Designing an antibody Fv against Bacillus subtilis cell wall hydrolase CwlJ

Target sequence: MAVVRATSADVDLMARLLRAEAEGEGKQGMLLVGNVGINRLRANCSDFKGLRTIRQMIYQPHAFEAVTHGYFYQRARDSERALARRSINGERRWPAKFSLWYFRPQGDCPAQWYNQPFVARFKSHCFYQPTAETCENVYNTF

Starting Fv: VH: QVQLVQSGAEVKKPGASVKVSCKASGYTFTNSDINWVRQAPGQGLEWMGEIDPHSGYTYYDEKFQGRVTMTRDTSISTAYMELSRLRSDDTAVYYCAREDRYTHYGLAYWGQGTTVTVSS VL: DIQMTQSPSFLSASVGDRVTITCRASQSISNYLAWYQQKPEKAPKRLIYKASTLDSGVPSRFSGSGSGTEFTLTISSLQPEDFATYYCQQNDLFYSTFGQGTKLEIK

Predicted starting complex, target first:
Amino acid sequence: MAVVRATSADVDLMARLLRAEAEGEGKQGMLLVGNVGINRLRANCSDFKGLRTIRQMIYQPHAFEAVTHGYFYQRARDSERALARRSINGERRWPAKFSLWYFRPQGDCPAQWYNQPFVARFKSHCFYQPTAETCENVYNTF
Amino acid sequence: QVQLVQSGAEVKKPGASVKVSCKASGYTFTNSDINWVRQAPGQGLEWMGEIDPHSGYTYYDEKFQGRVTMTRDTSISTAYMELSRLRSDDTAVYYCAREDRYTHYGLAYWGQGTTVTVSS
Amino acid sequence: DIQMTQSPSFLSASVGDRVTITCRASQSISNYLAWYQQKPEKAPKRLIYKASTLDSGVPSRFSGSGSGTEFTLTISSLQPEDFATYYCQQNDLFYSTFGQGTKLEIK
């Protein structure tokens, strides 16, 4: 059962995001990116306050570099649509389970990202979850 | 006080199925994954898989894929592990165990174990 | 699938001895490794997580070290209650694996 409202167009948009952001990180990496995106939308705090829709979350300025490149606008595969549906249905995995940010560093993952604690690395991505002061909501079971 | 209380011992014939329950208390059930680990007599620990009680999504060790089903009922804070097409080498003690709430540092809390005996 | 190999499989020692148990991963697992103690007829008890952090209530004679592929559990001065079977566990993102165990018996 979906944990956020989603049309079939939203599923396709999410699938294109997952592919463009994390195809090289494999199926697991794409699920982690999806988990972060859904966390941003559901938590509605910090930098992500006011997000109401999957489309708003994906096109939020500066949230995902992928949306500025042509690869994002190419058709996603059925496999990526399946991963998008899993994310929309509330699948969450460590280290993205409570994460609101990830990025690809040069070298080691910093211990903090704008004072937010490091969770772990998956392949090229470092994941960060908020302090309770920044966003307690992500730690509450939606 | 976190507790995981499992259902009682089972005796099964080959080809049957068994469903073991694990009732959680002392924490918010949907906040932590439940793992299932078994131990055959005189043998080591064998990880079977885990479930996120919030979403119901599962991850199974390849060895059990196709025979194991892990489920939960959030209204009674209970996780279940069902193993089908039982064989004599499925005779073991089956444990449920919980991860820490916000981390992935292994299994801090364990149930008492459920003995499943498979014999003709 | 990540294989965890413990050595030795069996260890005989005396009260007061220093013992070391080693766990090797088939590929790097960073520091996502836990150590467990299990006594007969009991569920395992976690001793150490994140390779080197002692769990609450675990005596300081237990210590863990290592990262990547090679990890050790050390008991600095064995006590009578330490005779048990010990397991390491890798806890990768989506899958977990236990070592085969090390049985520690009184000499």
């Amino acid at each position: 059962m979906a944990v956020v409202r989603a049309t079939s167009a939203d599923v396709d948009l999410m699938a294109r995001l997952l592919r463009a952001e994390a195809e090289g990180e494999g199926k697991q990496g794409m699920l982690l990116v999806g988990n972060v995106g859904i966390n941003r939308l559901r938590a509605n705090c910090s930098d992500f306050k006011g997000l109401r829709t999957i489309r708003q979350m994906i096109y939020q300025p500066h949230a995902f570099e992928a949306v500025t490149h042509g690869y994002f606008y190419q058709r996603a595969r059925d496999s990526e649509r399946a991963l998008a549906r899993r994310s929309i249905n509330g699948e969450r995995r460590w280290p993205a389970k409570f994460s609101l940010w990830y990025f690809r560093p040069q070298g080691d993952c910093p211990a903090q990202w704008y004072n937010q604690p490091f969770v772990a690395r998956f392949k090229s991505h470092c994941f960060y979850q908020p302090t309770a002061e920044t966003c307690e909501n992500v730690y509450n079971t939606f | 006080q976190v507790q995981l209380v499992q259902s009682g011992a089972e005796v099964k014939k080959p080809g049957a199925s068994v469903k073991v329950s694990c009732k959680a208390s002392g924490y918010t059930f949907t906040n932590s994954d439940i793992n299932w680990v078994r131990q055959a007599p005189g043998q080591g620990l064998e990880w079977m898989g885990e479930i996120d009680p919030h979403s119901g999504y599962t991850y199974y060790d390849e060895k059990f894929q196709g025979r194991v089903t892990m489920t939960r009922d959030t209204s009674i804070s209970t996780a279940y592990m069902e193993l089908s097409r039982l064989r004599s080498d499925d005779t073991a003690v089956y444990y449920c165990a919980r991860e820490d709430r916000y981390t992935h540092y292994g299994l801090a809390y364990w149930g008492q174990g459920t003995t499943v005996t498979v014999s003709s | 699938d990540i294989q965890m190999t413990q050595s030795p499989s069996f260890l005989s020692a005396s009260v007061g001895d220093r013992v070391t148990i080693t766990c090797r991963a088939s590929q790097s697992i960073s520091n996502y490794l836990a150590w467990y103690q299990q006594k007969p007829e009991k569920a395992p008890k976690r001793l150490i997580y994140k390779a080197s952090t002692l769990d609450s209530g675990v005596p300081s004679r237990f210590s863990g070290s290592g990262s990547g592929t090679e990890f050790t559990l050390t008991i600095s001065s064995l006590q009578p209650e330490d005779f048990a079977t010990y397991y390491c566990q890798q806890n990768d993102l989506f899958y977990s694996t236990f070592g085969q165990g090390t049985k520690l018996e009184i000499k």

All structures and binding effects here are model predictions, so experiments might show something different.

1. The first design is H:N31R/H:D52N (H: and L: mark the heavy and light chains, target residues have no prefix, and each chain is numbered sequentially). H:Asn31 in CDR-H1 only grazes Arg92, Lys97 and Tyr139, while H:Asp52 in CDR-H2 lies against Arg92 and forms a salt bridge with it. The variant is predicted to be a severely compromised binder. No reliable pose emerges. Losing the charge that pairs with Arg92 is a plausible cause, though the replacements are not separated.

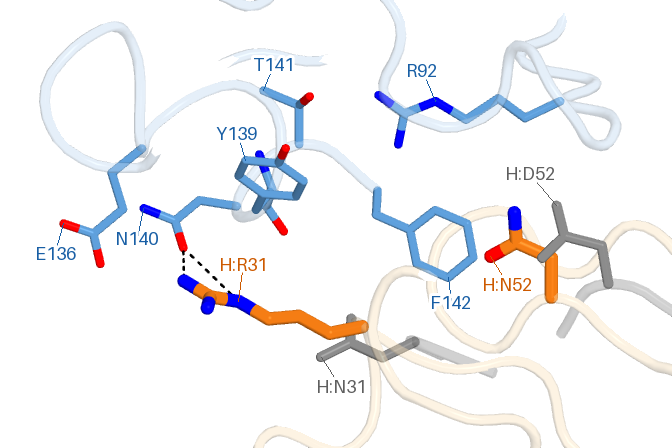
H:N31R/H:D52N near Arg92, Tyr139 and Asn140, with old side chains gray, new ones orange and target residues blue. The close-ups each come from a single predicted structure, whose polar contacts are dashed; the description keeps to bonds found in a majority of the models.

2. H:T30Y/L:F94L changes H:Thr30, whose backbone hydrogen-bonds to Arg92, and L:Phe94 in CDR-L3, which rests on Gln28 and Arg93. This design is predicted to bind far more weakly than the baseline, still the starting Fv. It cannot be placed with confidence. Either added bulk near Arg92 or loss of the phenyl ring could be responsible.

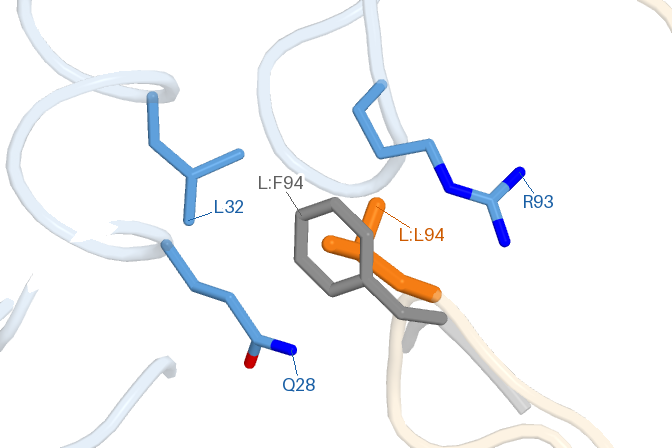
L:F94L with Gln28, Leu32 and Arg93.

3. H:N31R/H:H54F replaces the loosely engaged H:Asn31 and, in CDR-H2, H:His54, which sits against Arg92 and Phe142. Predicted binding improves, and both replacements enter the baseline. H:Arg31 hydrogen-bonds to the Asn140 side chain and the backbones of Tyr139 and Asn140, while H:Phe54 keeps the histidine's partners and adds Val3. Longer polar reach and a more hydrophobic ring may both help. With arginine accepted here, H:D52N becomes the likelier culprit in design 1.

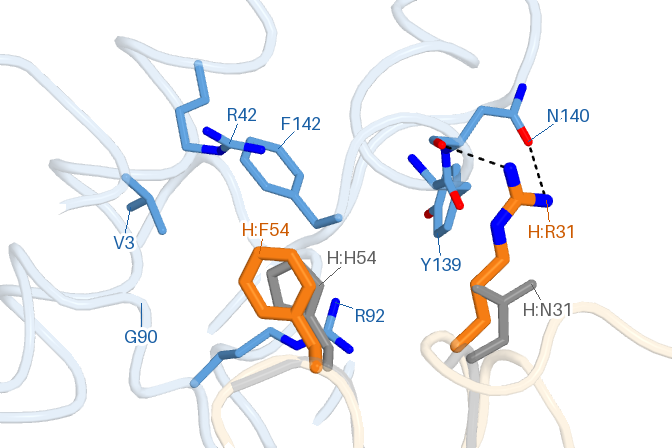
H:N31R/H:H54F with Val3, Arg92, Tyr139, Asn140 and Phe142.

4. In L:S30Y/L:L93P, the old CDR-L1 serine has no stable contact, and the CDR-L3 leucine touches Trp94, Pro95 and Phe122. Modelled binding of the target improves, making this the baseline. L:Tyr30 lies against Arg121, and L:Pro93 retains the leucine's partners while its backbone hydrogen-bonds to Arg93. Nearby, L:Tyr32 gains a bond to the Arg121 backbone, although H:Phe54 loses Val3. The added aromatic surface, a stiffer loop, or both could explain the gain.

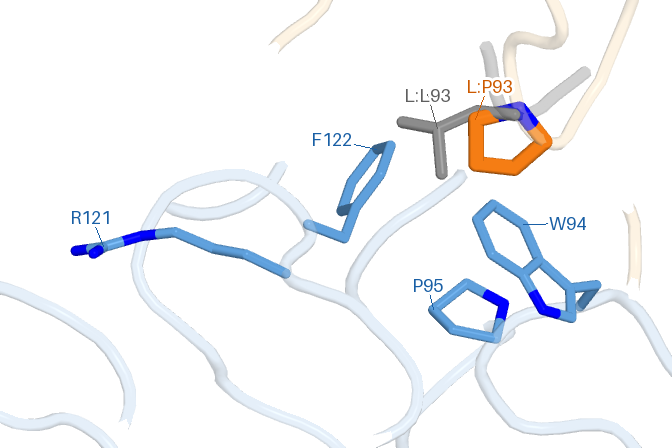
L:L93P with Trp94, Pro95, Arg121 and Phe122.

5. H:R101F/H:H104I alters CDR-H3, where H:Arg101 hydrogen-bonds to the Tyr139 backbone and H:His104 contacts Trp94. The variant behaves as a slightly poorer binder in the prediction and is not kept. H:Phe101 packs against Phe98 and Tyr139, and H:Ile104 still meets Trp94, but H:Tyr102 loses Phe98. The new packing may not quite repay the arginine's lost hydrogen bond.

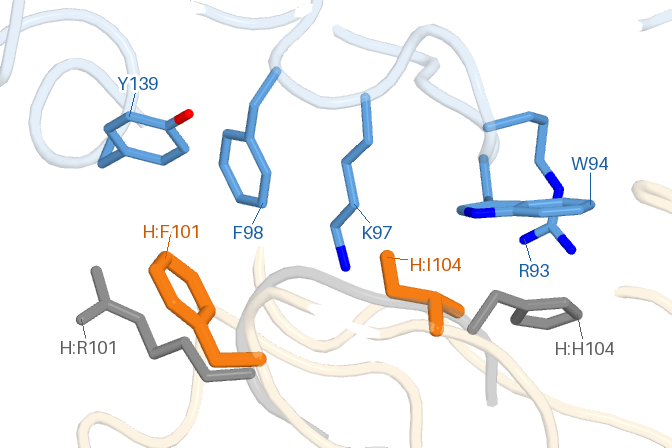
H:R101F/H:H104I with Trp94, Phe98 and Tyr139.

6. H:Y102R removes a CDR-H3 ring that rests on Phe98 and Tyr139. This design is expected to bind about as strongly as the baseline, which stays. H:Arg102 keeps Tyr139 and forms a salt bridge with Glu136, apparently an even trade for the aromatic packing.

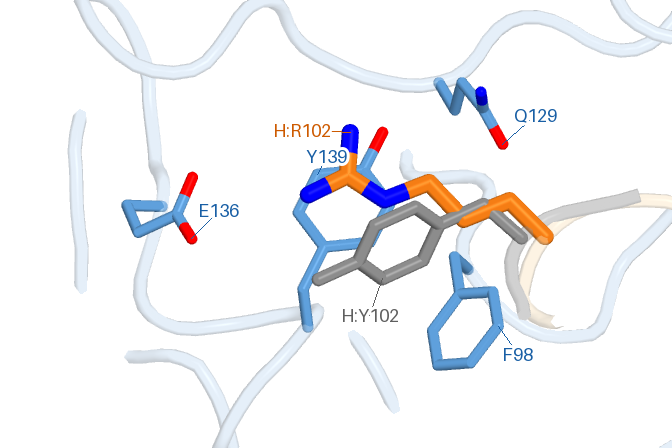
H:Y102R with Phe98, Gln129, Glu136 and Tyr139.

7. L:F94L now comes alone, replacing a ring that contacts Gln28, Leu32, Arg93 and Phe122. Predicted binding worsens sharply, so phenylalanine stays. Leucine reaches only Gln28 and Arg93, and the H:Asp33 salt bridge to Arg93 and the H:Thr30 bond to Arg92 both disappear. The larger ring probably fills this site and helps position Arg93 for the heavy chain. This replacement could also account for design 2.

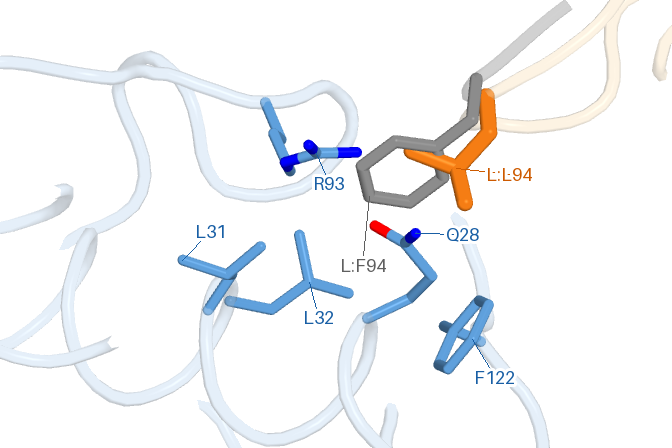
L:F94L with Gln28, Leu31, Leu32, Arg93 and Phe122.

8. H:D52E/L:F94Q lengthens the acid paired with Arg92 and swaps that same phenyl ring for a polar amide. Computed binding of the target deteriorates greatly, and the pair is dropped. H:Glu52 bonds to the Arg92 backbone but loses the salt bridge and sits near the like-charged Glu91. L:Gln94 hydrogen-bonds to Gln28 and loses the ring's other partners. Charge repulsion and lost packing may both contribute.

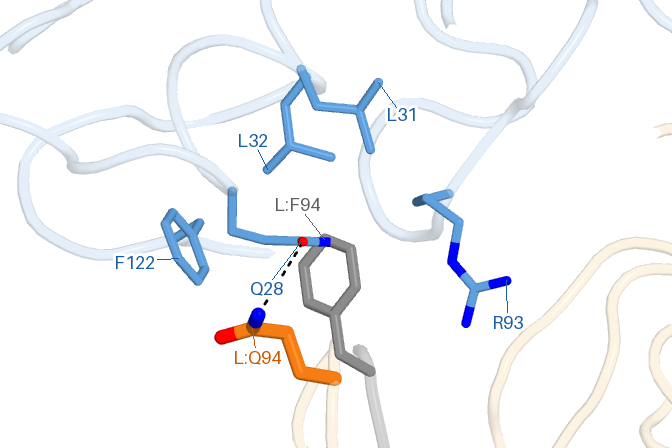
L:F94Q with Gln28, Leu32, Arg93 and Phe122.

9. H:T103I replaces a CDR-H3 threonine that only brushes Trp94. The variant is modelled as a weaker binder and is set aside. Isoleucine finds no steady partner, and Arg92 loses both its H:Asp52 salt bridge and its H:Thr30 hydrogen bond. The effect seems indirect, perhaps through a change in loop shape that shifts the Fv.

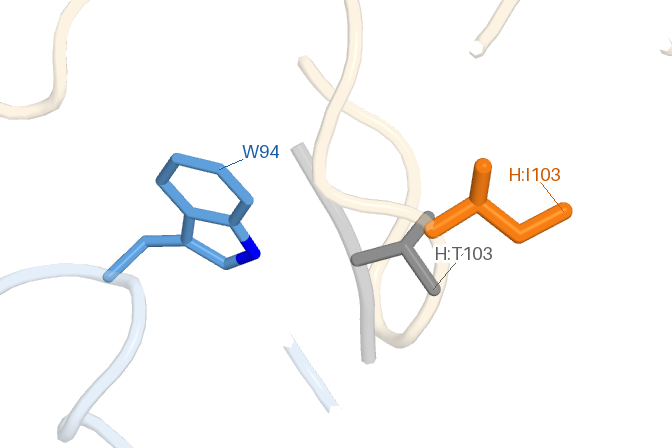
H:T103I with Trp94.

10. L:N91F changes a CDR-L3 asparagine that also has only marginal contact with Trp94. This design is predicted to bind more strongly than the baseline and replaces it. L:Phe91 itself still hardly reaches Trp94. Elsewhere, H:Phe54 regains Val3, H:Tyr57 adds Asn89 and H:Tyr59 packs against Glu91, while L:Phe94 loses Phe122. Direct contact does not explain the gain, but the ring might brace the binding loops from within.

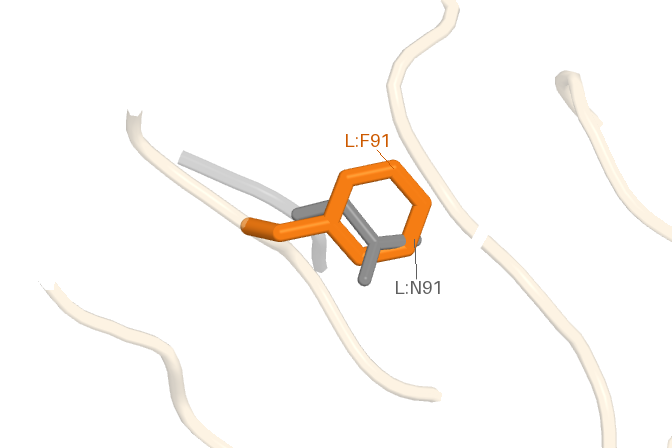
L:N91F, with no target residue close enough to be drawn.

11. H:F54Y/H:Y102P changes two rings, the first touching Val3, Arg92 and Phe142, the second Phe98 and Tyr139. Predicted binding holds, and the baseline is unchanged. H:Tyr54 keeps its packing and adds a hydrogen bond to Arg42. H:Pro102 merely skims Trp94, but H:Arg101 now covers Phe98 and H:Thr103 settles against Trp94. These gains plausibly offset the missing tyrosine.

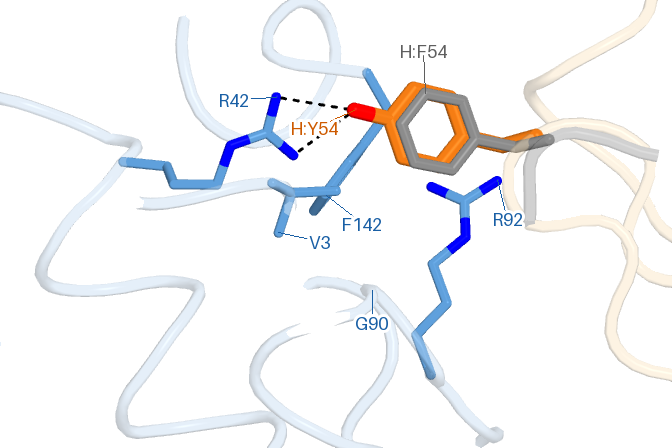
H:F54Y with Val3, Arg42, Arg92 and Phe142.

12. L:Y32L/L:F94D removes two light-chain aromatics. L:Tyr32 contacts Trp94 and Ala120 and bonds to the Arg121 backbone, while L:Phe94 lies against Gln28, Leu31 and Arg93. Modelled binding of the target deteriorates severely, and neither replacement is kept. There is no trustworthy pose to inspect. Aspartate probably cannot supply the ring's packing, even with Arg93 nearby, and leucine lacks the tyrosine's hydroxyl.

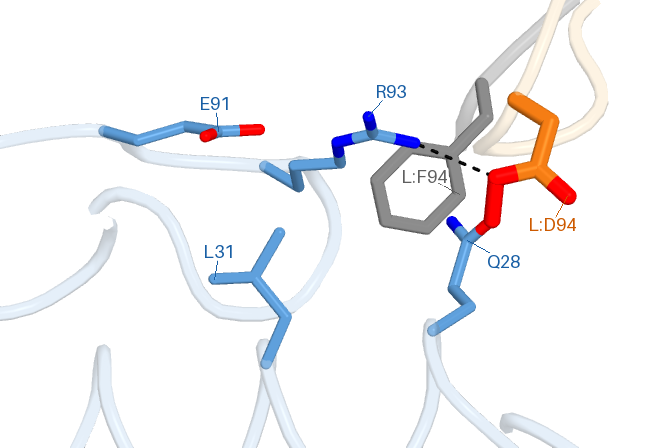
L:F94D with Gln28, Leu31, Glu91 and Arg93.

13. H:Y102R returns on the baseline carrying L:Phe91, where the tyrosine still touches Phe98 and Tyr139. The variant is predicted to be an equivalent binder and is not adopted. Arginine again pairs with Glu136 and leans on Tyr139, which suggests that this position accepts quite different chemistries.

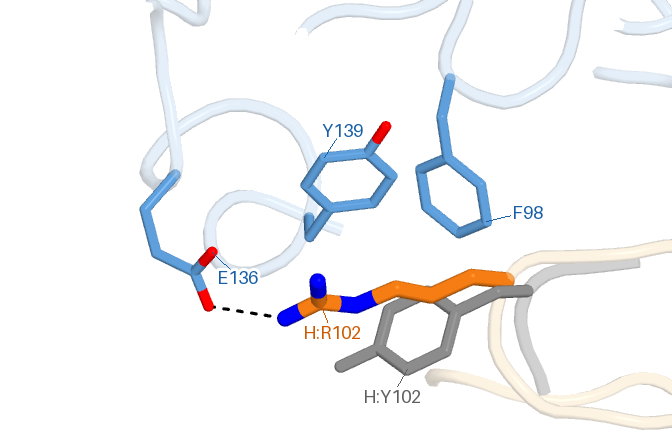
H:Y102R with Phe98, Glu136 and Tyr139.

14. H:H104V/L:Y30E replaces the histidine on Trp94 and the tyrosine on Arg121. This design is expected to bind far more weakly than the baseline and is discarded. With no dependable pose, the cause is uncertain. Valine may be too short to cover Trp94, which isoleucine still reaches in design 5, and any attraction between glutamate and Arg121 seems insufficient to rescue the pair.

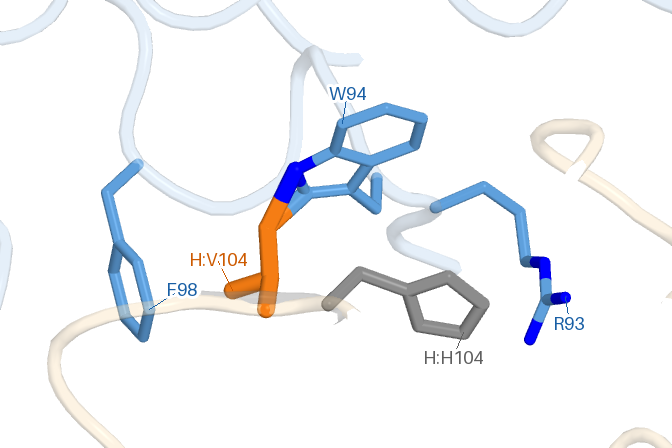
H:H104V with Arg93, Trp94 and Phe98.

15. H:F54Y/L:P93M changes the ring on Val3, Arg92 and Phe142, along with the proline that touches Trp94 and Phe122 and bonds through its backbone to Arg93. Predicted binding worsens greatly, so the baseline stands. H:Tyr54 gains Arg42 but loses Phe142, and L:Met93 adds Leu32 and Pro95. Meanwhile, H:Tyr57 loses Arg86 and Asn89, and H:Asp52 no longer packs against Arg92. Since H:Tyr54 is tolerated in design 11, the bulkier, more flexible methionine is the likelier cause, perhaps by tilting CDR-H2 away.

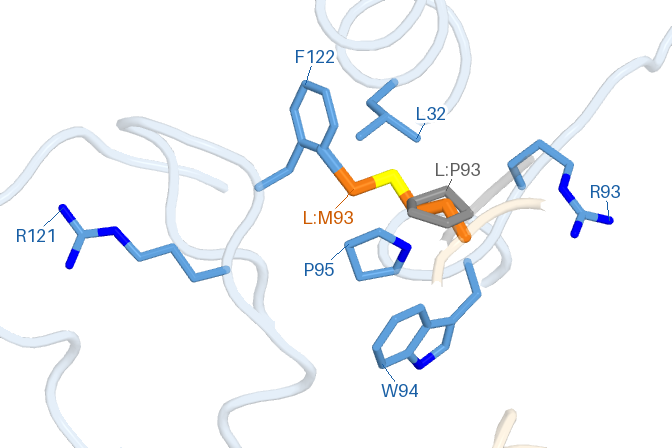
L:P93M with Leu32, Arg93, Trp94, Pro95 and Phe122.

The best overall is design 10, carrying H:N31R/H:H54F/L:S30Y/L:N91F/L:L93P. It is predicted to bind far better than the starting Fv, with a confidently modelled interface.

Final Fv: VH: QVQLVQSGAEVKKPGASVKVSCKASGYTFTRSDINWVRQAPGQGLEWMGEIDPFSGYTYYDEKFQGRVTMTRDTSISTAYMELSRLRSDDTAVYYCAREDRYTHYGLAYWGQGTTVTVSS VL: DIQMTQSPSFLSASVGDRVTITCRASQSIYNYLAWYQQKPEKAPKRLIYKASTLDSGVPSRFSGSGSGTEFTLTISSLQPEDFATYYCQQFDPFYSTFGQGTKLEIK

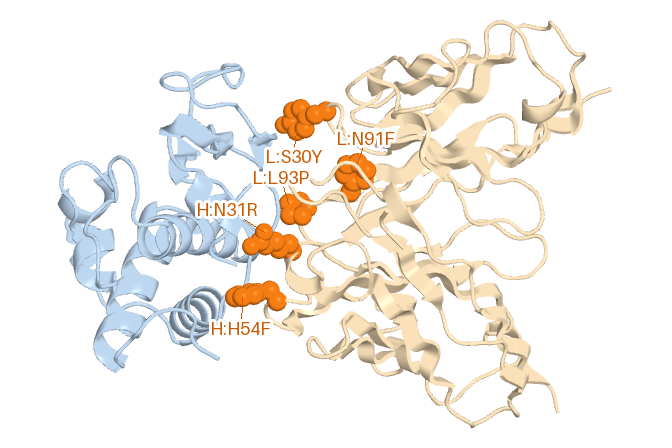
The final complex, with the target pale blue, the Fv pale orange and side chains that differ from the start as orange spheres.

The predictions favor a binder that surrounds the target's Glu91 to Trp94 loop with acids and aromatics. H:Asp52 pairs with Arg92, H:Glu50 with Arg93, and H:Asp33 with Arg93 and Lys97. H:Tyr57 and H:Tyr59 cover Glu91, while H:His104, L:Tyr32 and L:Pro93 enclose Trp94. The clearest single preference is for the ring of L:Phe94 against Gln28, Leu31 and Arg93.

Around that core, they favor a long hydrogen-bond donor at H:31 together with an aromatic at H:54, and tyrosine at L:30 together with proline at L:93, each gain established only as a pair. L:Phe91 helps on its own despite minimal target contact, and H:102 is permissive. They disfavor smaller or polar side chains at L:94 and isoleucine at H:103. On evidence from paired replacements, they also argue against neutralizing or lengthening H:Asp52, placing methionine at L:93, or removing the rings at H:104 and L:30 together.